Mutating an antibody Fv against an inhibitor I9 domain-containing protein

The target is an inhibitor I9 domain-containing protein from Dinoroseobacter.

Target sequence, possibly a single domain of the protein: MDTTLKVHIGLKPQAAQTLKALPSEARDAWVEKHIHAHPVTFETFETYGFLSCTLDRADMLSTVKAAPEVDWVEIDRKMSAI

Starting Fv, numbered sequentially along each chain: VH: QVQLVQSGAEVKKPGASVKVSCKASGYTFTPPYMNWVRQAPGQGLEWMGNIYYLEGDTNYNEKFKNRVTMTRDTSTSTVYMELSSLRSEDTAVYYCARPAYIDGDYWGQGTLVTVSS VL: DIVMTQSPDSLAVSLGERATINCKSSQSIYYPSLGQNMLTWYQQKPGQPPKLLIYWASTRASGVPDRFSGSGSGTDFTLTISSLQAEDVAVYYCQNEGKLPFTFGGGTKVEIK

Predicted starting complex, target first:
Amino acid sequence: MDTTLKVHIGLKPQAAQTLKALPSEARDAWVEKHIHAHPVTFETFETYGFLSCTLDRADMLSTVKAAPEVDWVEIDRKMSAI
Amino acid sequence: QVQLVQSGAEVKKPGASVKVSCKASGYTFTPPYMNWVRQAPGQGLEWMGNIYYLEGDTNYNEKFKNRVTMTRDTSTSTVYMELSSLRSEDTAVYYCARPAYIDGDYWGQGTLVTVSS
Amino acid sequence: DIVMTQSPDSLAVSLGERATINCKSSQSIYYPSLGQNMLTWYQQKPGQPPKLLIYWASTRASGVPDRFSGSGSGTDFTLTISSLQAEDVAVYYCQNEGKLPFTFGGGTKVEIK
Repeated sequence: MDTTLKVHIGLKPQAAQTLKALPSEARDAWVEKHIHAHPVTFETFETYGFLSCTLDRADMLSTVKAAPEVDWVEIDRKMSAI
Repeated sequence: QVQLVQSGAEVKKPGASVKVSCKASGYTFTPPYMNWVRQAPGQGLEWMGNIYYLEGDTNYNEKFKNRVTMTRDTSTSTVYMELSSLRSEDTAVYYCARPAYIDGDYWGQGTLVTVSS
Repeated sequence: DIVMTQSPDSLAVSLGERATINCKSSQSIYYPSLGQNMLTWYQQKPGQPPKLLIYWASTRASGVPDRFSGSGSGTDFTLTISSLQAEDVAVYYCQNEGKLPFTFGGGTKVEIK
């Protein structure tokens, strides 16, 4: 019930370019506003091009998937609470 | 839209090894987990194992544990499945597949491996 | 290992009638941190990869017609096709995605009677 869900989120190319161009301190707010997810790190974005985030609840998955900036969402079962 | 593209069909003799590749095509794609599933002609689906792409950790079906190796190349968004000591019963279509969660399924097109004398 | 048992092995159903496929796991496949039973249903037609129908036991995948529904919990699960159509002729598989190894059921071939 209190368990956060760890996800990886692929962005559409234009959204990825927009995020990459933002100053580091503005990235968290952009992701929360447009993607509806809480960034854990931007290392995966810098290295592999996808976001690593948490969701407060599993039912947020449909909201994230529906965001126009989002290409794909995947649950990270290894790092999600067991 | 991300797609999984597998290497081409292979013909092998008993005792050989085969290495099948599965490359993500699309923007910036690196799945956390990739499953490998096989299907012998006229038979059902058989889960072989998976790999956690980011760290390379694997989980193998015990049936294949001593003959299967799954690896990944993070620079090319590619995962590999190698099956050694091939037998005729290893003749099958081999699939890579992402977990079935939110974005629907992502299955590769399949790779036919034929093991015959 | 978790054994996934599908029944029946084959099923003939008249066009427009209900098809019911059962899948039983030898252990619970409930994943507490997601609050979901990790039971997945696939449809497979000859020469094609499997296609996702249902995940988390009862959640219909995007683009899957409303006539497909999944139900069940614990160890007993059901796929229902409420009004069989010609394009539904296929083999259907359940899969455990809750506990390693992620085994499949043996499949159920659905045909038109």

However plausible they seem, the structures and binding effects described here are computed and have not been measured.

The first design changes heavy Thr28 to Ile in CDR-H1, heavy Asp57 to Tyr in CDR-H2 and heavy Tyr101 to Asp in CDR-H3. Computed binding goes down from the starting baseline. Originally, heavy Thr28 rests against target Gly49, heavy Asp57 forms a salt bridge with target Lys78, and heavy Tyr101 touches target Ile75 while hydrogen bonding to target Arg77. The mutant cannot be placed reliably, so the lost charge pairing is only one possible cause.

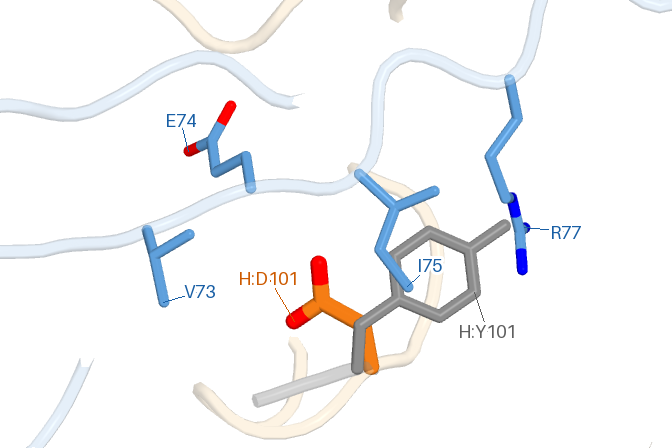
Heavy Tyr101 to Asp, with the old side chain in gray, the new one in orange, and target Val73, Glu74, Ile75 and Arg77 in blue. Each close-up shows one of several predicted models, with close polar atoms joined by dashes; a bond that most other predictions lack is treated as absent in the text.

With heavy Tyr33 to Trp in CDR-H1 and heavy Tyr52 to Asn in CDR-H2, the Fv is predicted to bind more weakly. In the baseline both tyrosines lie against target Lys78, with heavy Tyr33 also meeting target Arg77 and heavy Tyr52 hydrogen bonding to target Asp76. Resizing them may spoil that fit, but the new geometry is uncertain.

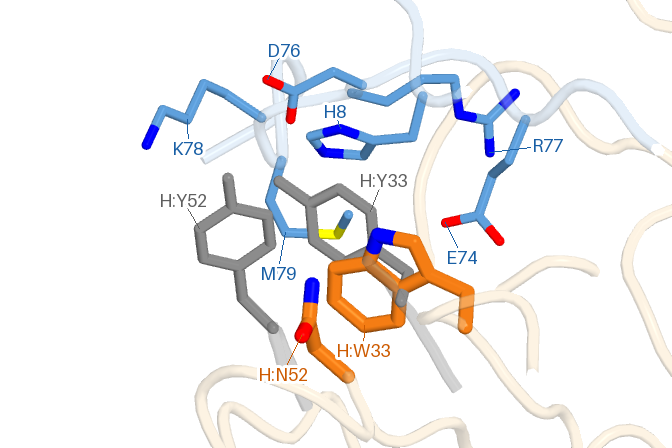
Heavy Tyr33 to Trp and Tyr52 to Asn, with target Asp76, Arg77 and Lys78.

Mutating heavy Tyr27 to Met in CDR-H1 and heavy Arg98 to Tyr in CDR-H3 lowers computed binding. Heavy Tyr27 originally contacts target Pro13 and Asp71, and heavy Arg98 pairs with target Glu74. No dependable arrangement emerges for the mutant, though a neutral tyrosine cannot reproduce that salt bridge.

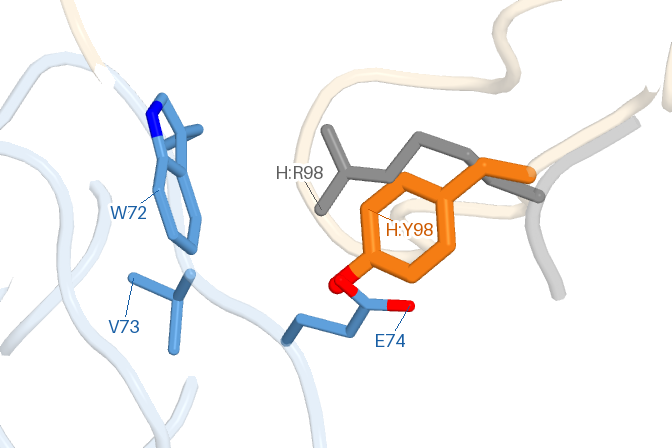
Heavy Arg98 to Tyr, overlaid on the baseline pose, with target Trp72, Val73 and Glu74.

The next design combines heavy Pro32 to Ala and Tyr33 to Glu in CDR-H1 with light Tyr31 to Trp in CDR-L1. It is predicted to bind more tightly and becomes the baseline. Heavy Ala32 keeps the contact with target His8 and adds a backbone hydrogen bond to target Glu74, perhaps using the amide hydrogen that proline lacks. Heavy Glu33 trades aromatic packing for a salt bridge with target Arg77, while the larger light Trp31 reaches target Ser80 and Ala81 as well as Arg77. The whole Fv also shifts: light Glu97 now pairs with target Arg77, and heavy Tyr52 loses its hydrogen bond to target Asp76. No single mutation can take the credit.

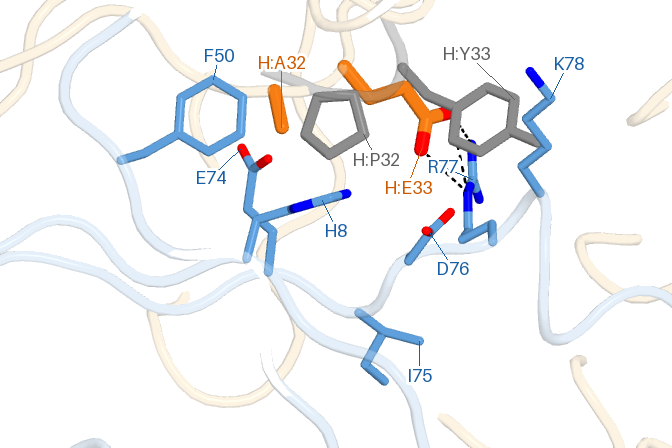
Heavy Pro32 to Ala and Tyr33 to Glu, with target His8, Glu74, Arg77 and Lys78.

Heavy Tyr52 to Glu, together with light Leu34 to Ala in CDR-L1, sends computed binding sharply down. In the baseline, heavy Tyr52 leans on target Lys78, and light Leu34 meets target Leu5 and Ile75. Losing this nonpolar surface probably matters, although the mutant complex is too uncertain to confirm it.

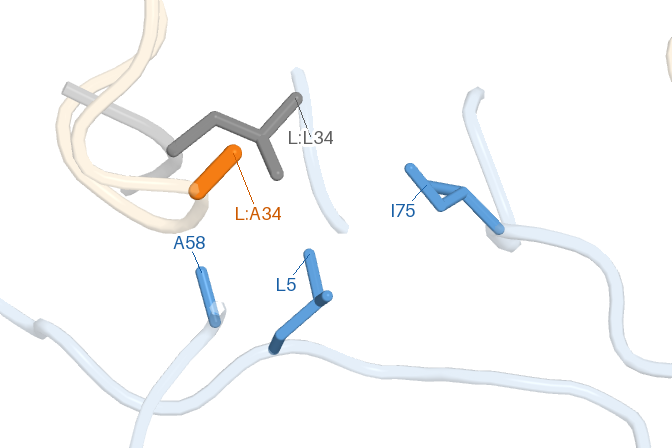
Light Leu34 to Ala, with target Leu5, Ala58 and Ile75.

A design carrying heavy Pro31 to Asn in CDR-H1 and light Phe102 to Trp in CDR-L3 is predicted to bind more weakly. Heavy residue 31 only grazes target Glu74 in either form, and both rings at light 102 contact target Arg77. Heavy Ala32 loses touch with target His8, but otherwise the contacts explain little.

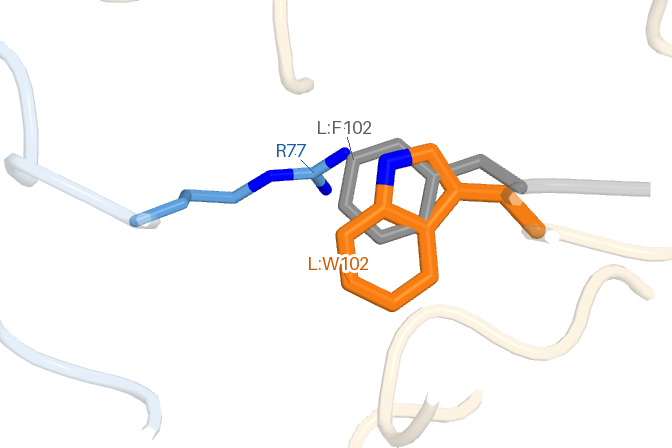
Light Phe102 to Trp, with target Arg77.

When heavy Ile102 to Trp in CDR-H3 accompanies light Glu97 to Gln in CDR-L3, computed binding falls. The tryptophan meets target Leu61 and Lys65 as the isoleucine does, but the neutral glutamine gives up the salt bridge to target Arg77. Heavy Glu55 also loses its bridge to target Lys78, so poorer charge pairing may contribute.

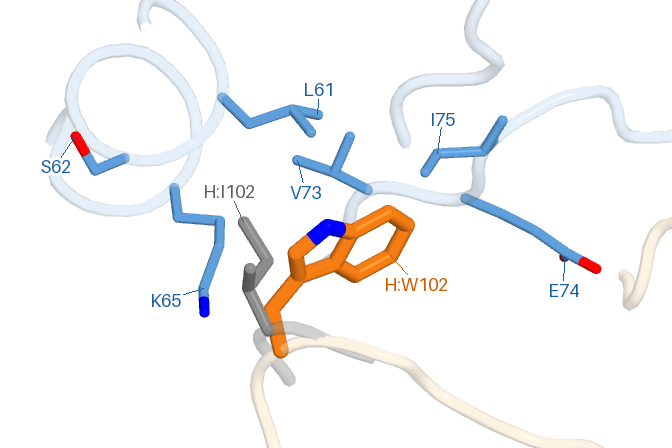
Heavy Ile102 to Trp, with target Leu61, Lys65 and Val73.

Heavy Thr28 to Asn with light Phe102 to Leu takes computed binding down. The hydrogen bond from heavy residue 28 moves from target Asp71 to the backbone of target Leu11, and the leucine scarcely reaches target Arg77. A flat ring may suit that arginine better, although heavy Ala32 and Glu55 also lose their polar links to the target.

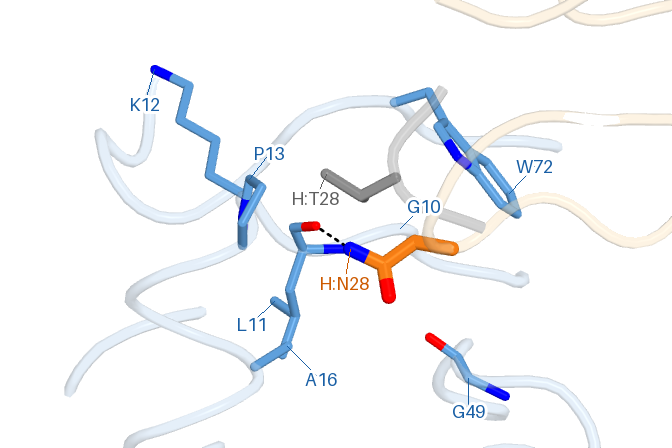
Heavy Thr28 to Asn, with target Leu11, Pro13 and Trp72.

Heavy Pro31 to Asn returns alongside heavy Asp57 to Phe, and the prediction is weaker binding. Here heavy Asn31 lies against target Phe50 and Trp72 and hydrogen bonds to target Glu74. Heavy Phe57, however, forfeits the salt bridge to target Lys78 and finds no lasting partner. That loss, with reduced packing elsewhere, may outweigh the new contacts.

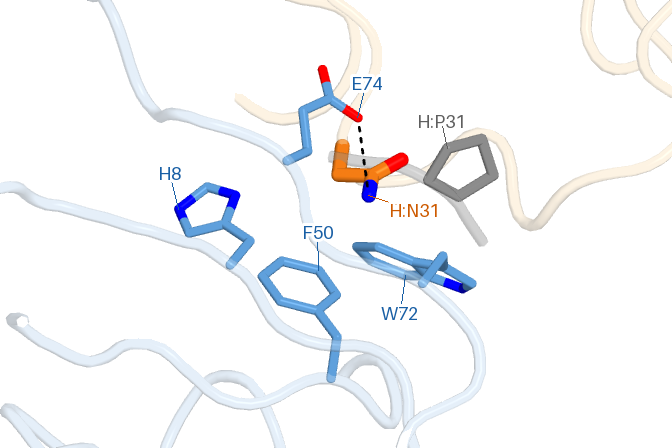
Heavy Pro31 to Asn, with target His8, Phe50, Trp72 and Glu74.

Another design reverts heavy Glu33 to Tyr and changes heavy Tyr101 to Asn. Computed binding goes up, making this the baseline. Heavy Tyr33 again lies along target Arg77 and Lys78, so the glutamate's salt bridge appears dispensable. Heavy residue 101 leaves target Arg77 to touch target Glu74 and hydrogen bond to the backbone of target Val73, a natural role for a small amide beside a strand. Heavy Pro31 gains contact with target His8 and Phe50, while heavy Ala32 loses its backbone hydrogen bond. The effects of the two mutations cannot be separated.

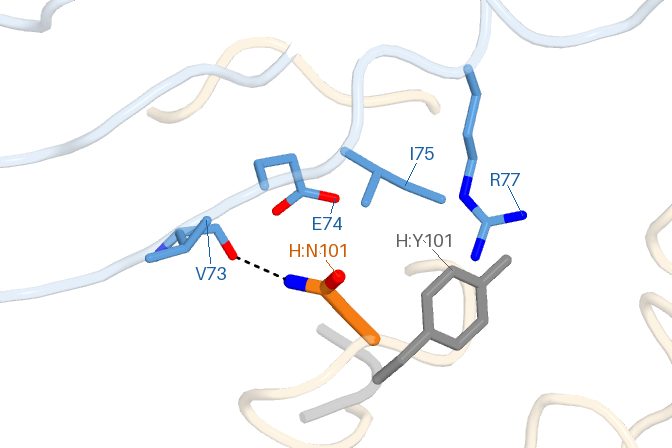
Heavy Tyr101 to Asn, with target Val73, Glu74, Ile75 and Arg77.

With heavy Thr30 to Leu in CDR-H1 and heavy Glu55 to Asp in CDR-H2, the Fv is predicted to bind more tightly, and both mutations enter the baseline. Heavy Thr30 touches target Trp72, whereas the leucine has no persistent target contact. The shorter heavy Asp55 preserves the salt bridge to target Lys78. These contacts do not account for the gain.

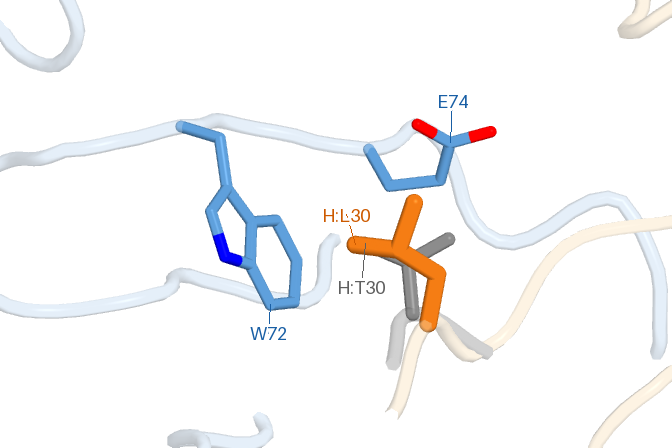
Heavy Thr30 to Leu, with target Trp72 and Glu74.

Combining heavy Asp103 to Ile in CDR-H3 with light Glu97 to Ala causes a large drop in computed binding. The isoleucine contacts target Val73 and Glu74 but cannot replace the aspartate's salt bridge to target Lys65. Light Glu97 only brushes target Arg77 in this baseline, and the alanine makes a backbone hydrogen bond to it. Heavy Pro99, Ala100 and Asn101 all lose contacts, suggesting a wider disturbance of CDR-H3.

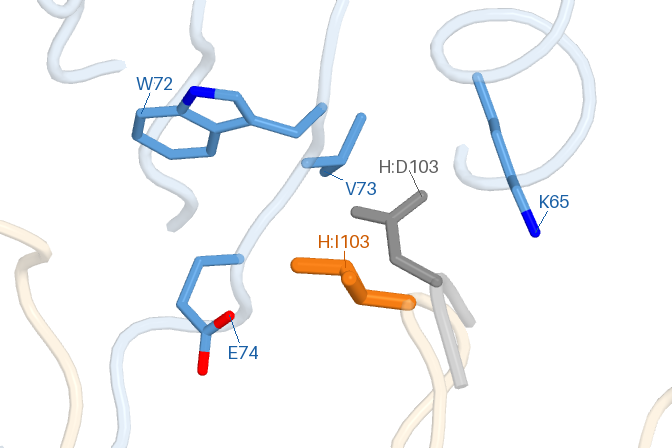
Heavy Asp103 to Ile, with target Lys65, Val73 and Glu74.

A design with heavy Phe29 to Thr in CDR-H1, heavy Leu54 to Ile in CDR-H2 and light Leu34 to Ile is predicted to bind far more weakly. Both isoleucines keep the leucines' partners, and heavy Ile54 adds a backbone hydrogen bond to target Tyr48. Heavy Thr29, unlike the phenylalanine, engages target Gly49 and Trp72. Yet heavy Pro31 loses its packing against target His8, Phe50 and Trp72. Heavy Phe29 may support the loop's shape from within, though its role is not isolated.

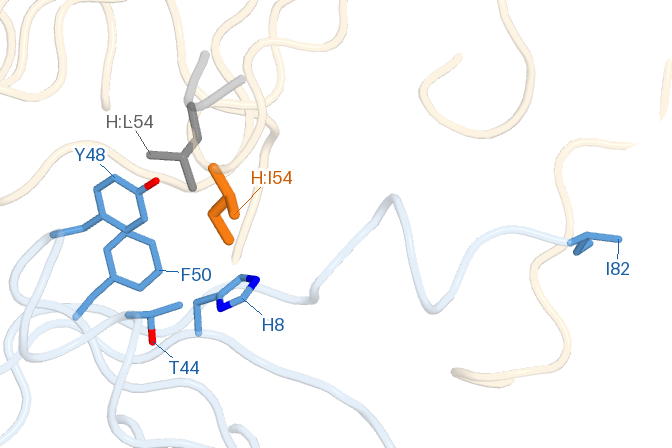
Heavy Leu54 to Ile, with target Tyr48 and Phe50.

Changing heavy Pro31 to Gly, Tyr52 to Lys and Pro99 to Arg, one in each heavy CDR, drives computed binding steeply down. The lysine gains a salt bridge to target Asp76 in place of the tyrosine's contact with target Lys78. The glycine retains little of the proline's fit against the target's aromatic residues, and the arginine abandons target Arg77 to skim target Glu74. Heavy Tyr33 loses its packing too. The new charge pair apparently cannot offset the lost surface and, perhaps, proline rigidity.

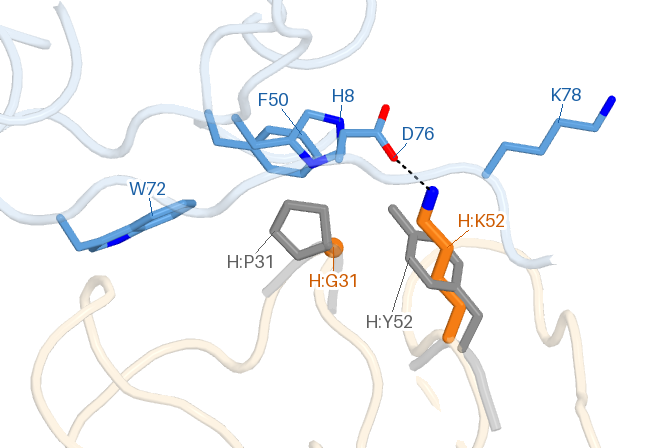
Heavy Pro31 to Gly and Tyr52 to Lys, with target His8, Phe50, Trp72, Asp76 and Lys78.

For heavy Asn101 to Met with light Trp31 to Gln, computed binding goes down. The methionine loses the hydrogen bond to the backbone of target Val73 and makes only glancing contact with target Arg77. The glutamine does not maintain the tryptophan's contacts with target Ile75 and Arg77. Either loss could be responsible.

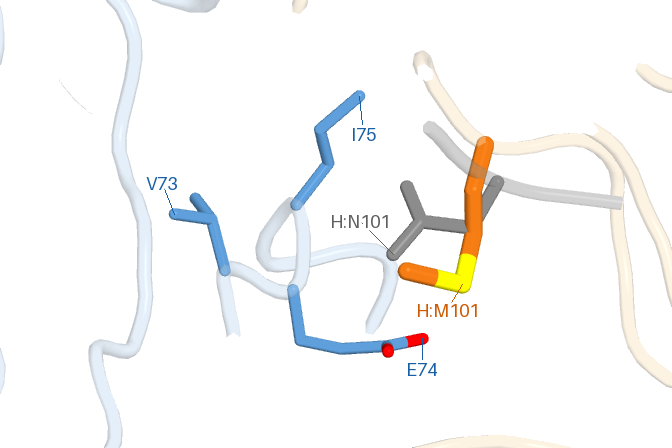
Heavy Asn101 to Met, with target Val73, Glu74 and Ile75.

The best design overall carries heavy Thr30 to Leu, Pro32 to Ala, Glu55 to Asp and Tyr101 to Asn, plus light Tyr31 to Trp. It is predicted to bind far more tightly than the starting Fv, and its interface is modelled with confidence.

Its sequence: VH: QVQLVQSGAEVKKPGASVKVSCKASGYTFLPAYMNWVRQAPGQGLEWMGNIYYLDGDTNYNEKFKNRVTMTRDTSTSTVYMELSSLRSEDTAVYYCARPANIDGDYWGQGTLVTVSS VL: DIVMTQSPDSLAVSLGERATINCKSSQSIYWPSLGQNMLTWYQQKPGQPPKLLIYWASTRASGVPDRFSGSGSGTDFTLTISSLQAEDVAVYYCQNEGKLPFTFGGGTKVEIK

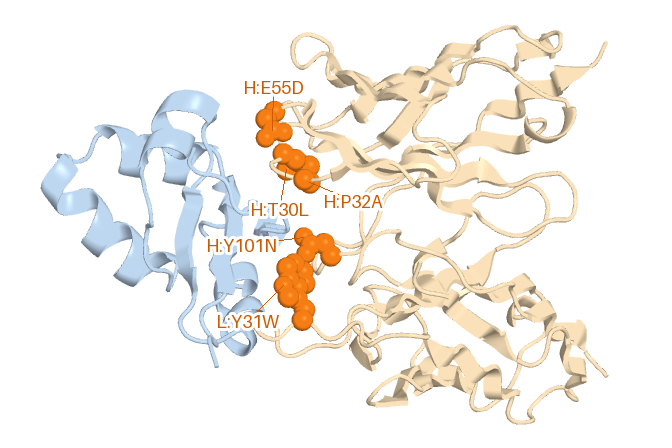
The final complex, with the target in pale blue, the binder in pale orange and side chains that differ from the start as orange spheres.

The predictions favor a binder that meets this target's charged residues with both opposite charges and close packing. Aspartates at heavy 55 and 57 pair with target Lys78, heavy Asp103 with target Lys65, and heavy Arg98 with target Glu74. Rings at heavy Tyr33, Tyr52 and Pro99 and light Trp31 cover the long side chains of target Arg77 and Lys78, while a small amide at heavy 101 reaches the target backbone. Nonpolar groups complete the interface: heavy Pro31 against target His8, Phe50 and Trp72, heavy Leu54 against target Tyr48 and Phe50, and light Leu34 and Trp56 around target Ile75.

Because every design changes several residues, these preferences remain inferences. The predictions argue against removing the charges at heavy 57, 98 and 103, shrinking the packing residues, or replacing heavy Phe29, Pro31 and Pro99, even when the replacement offers a new contact.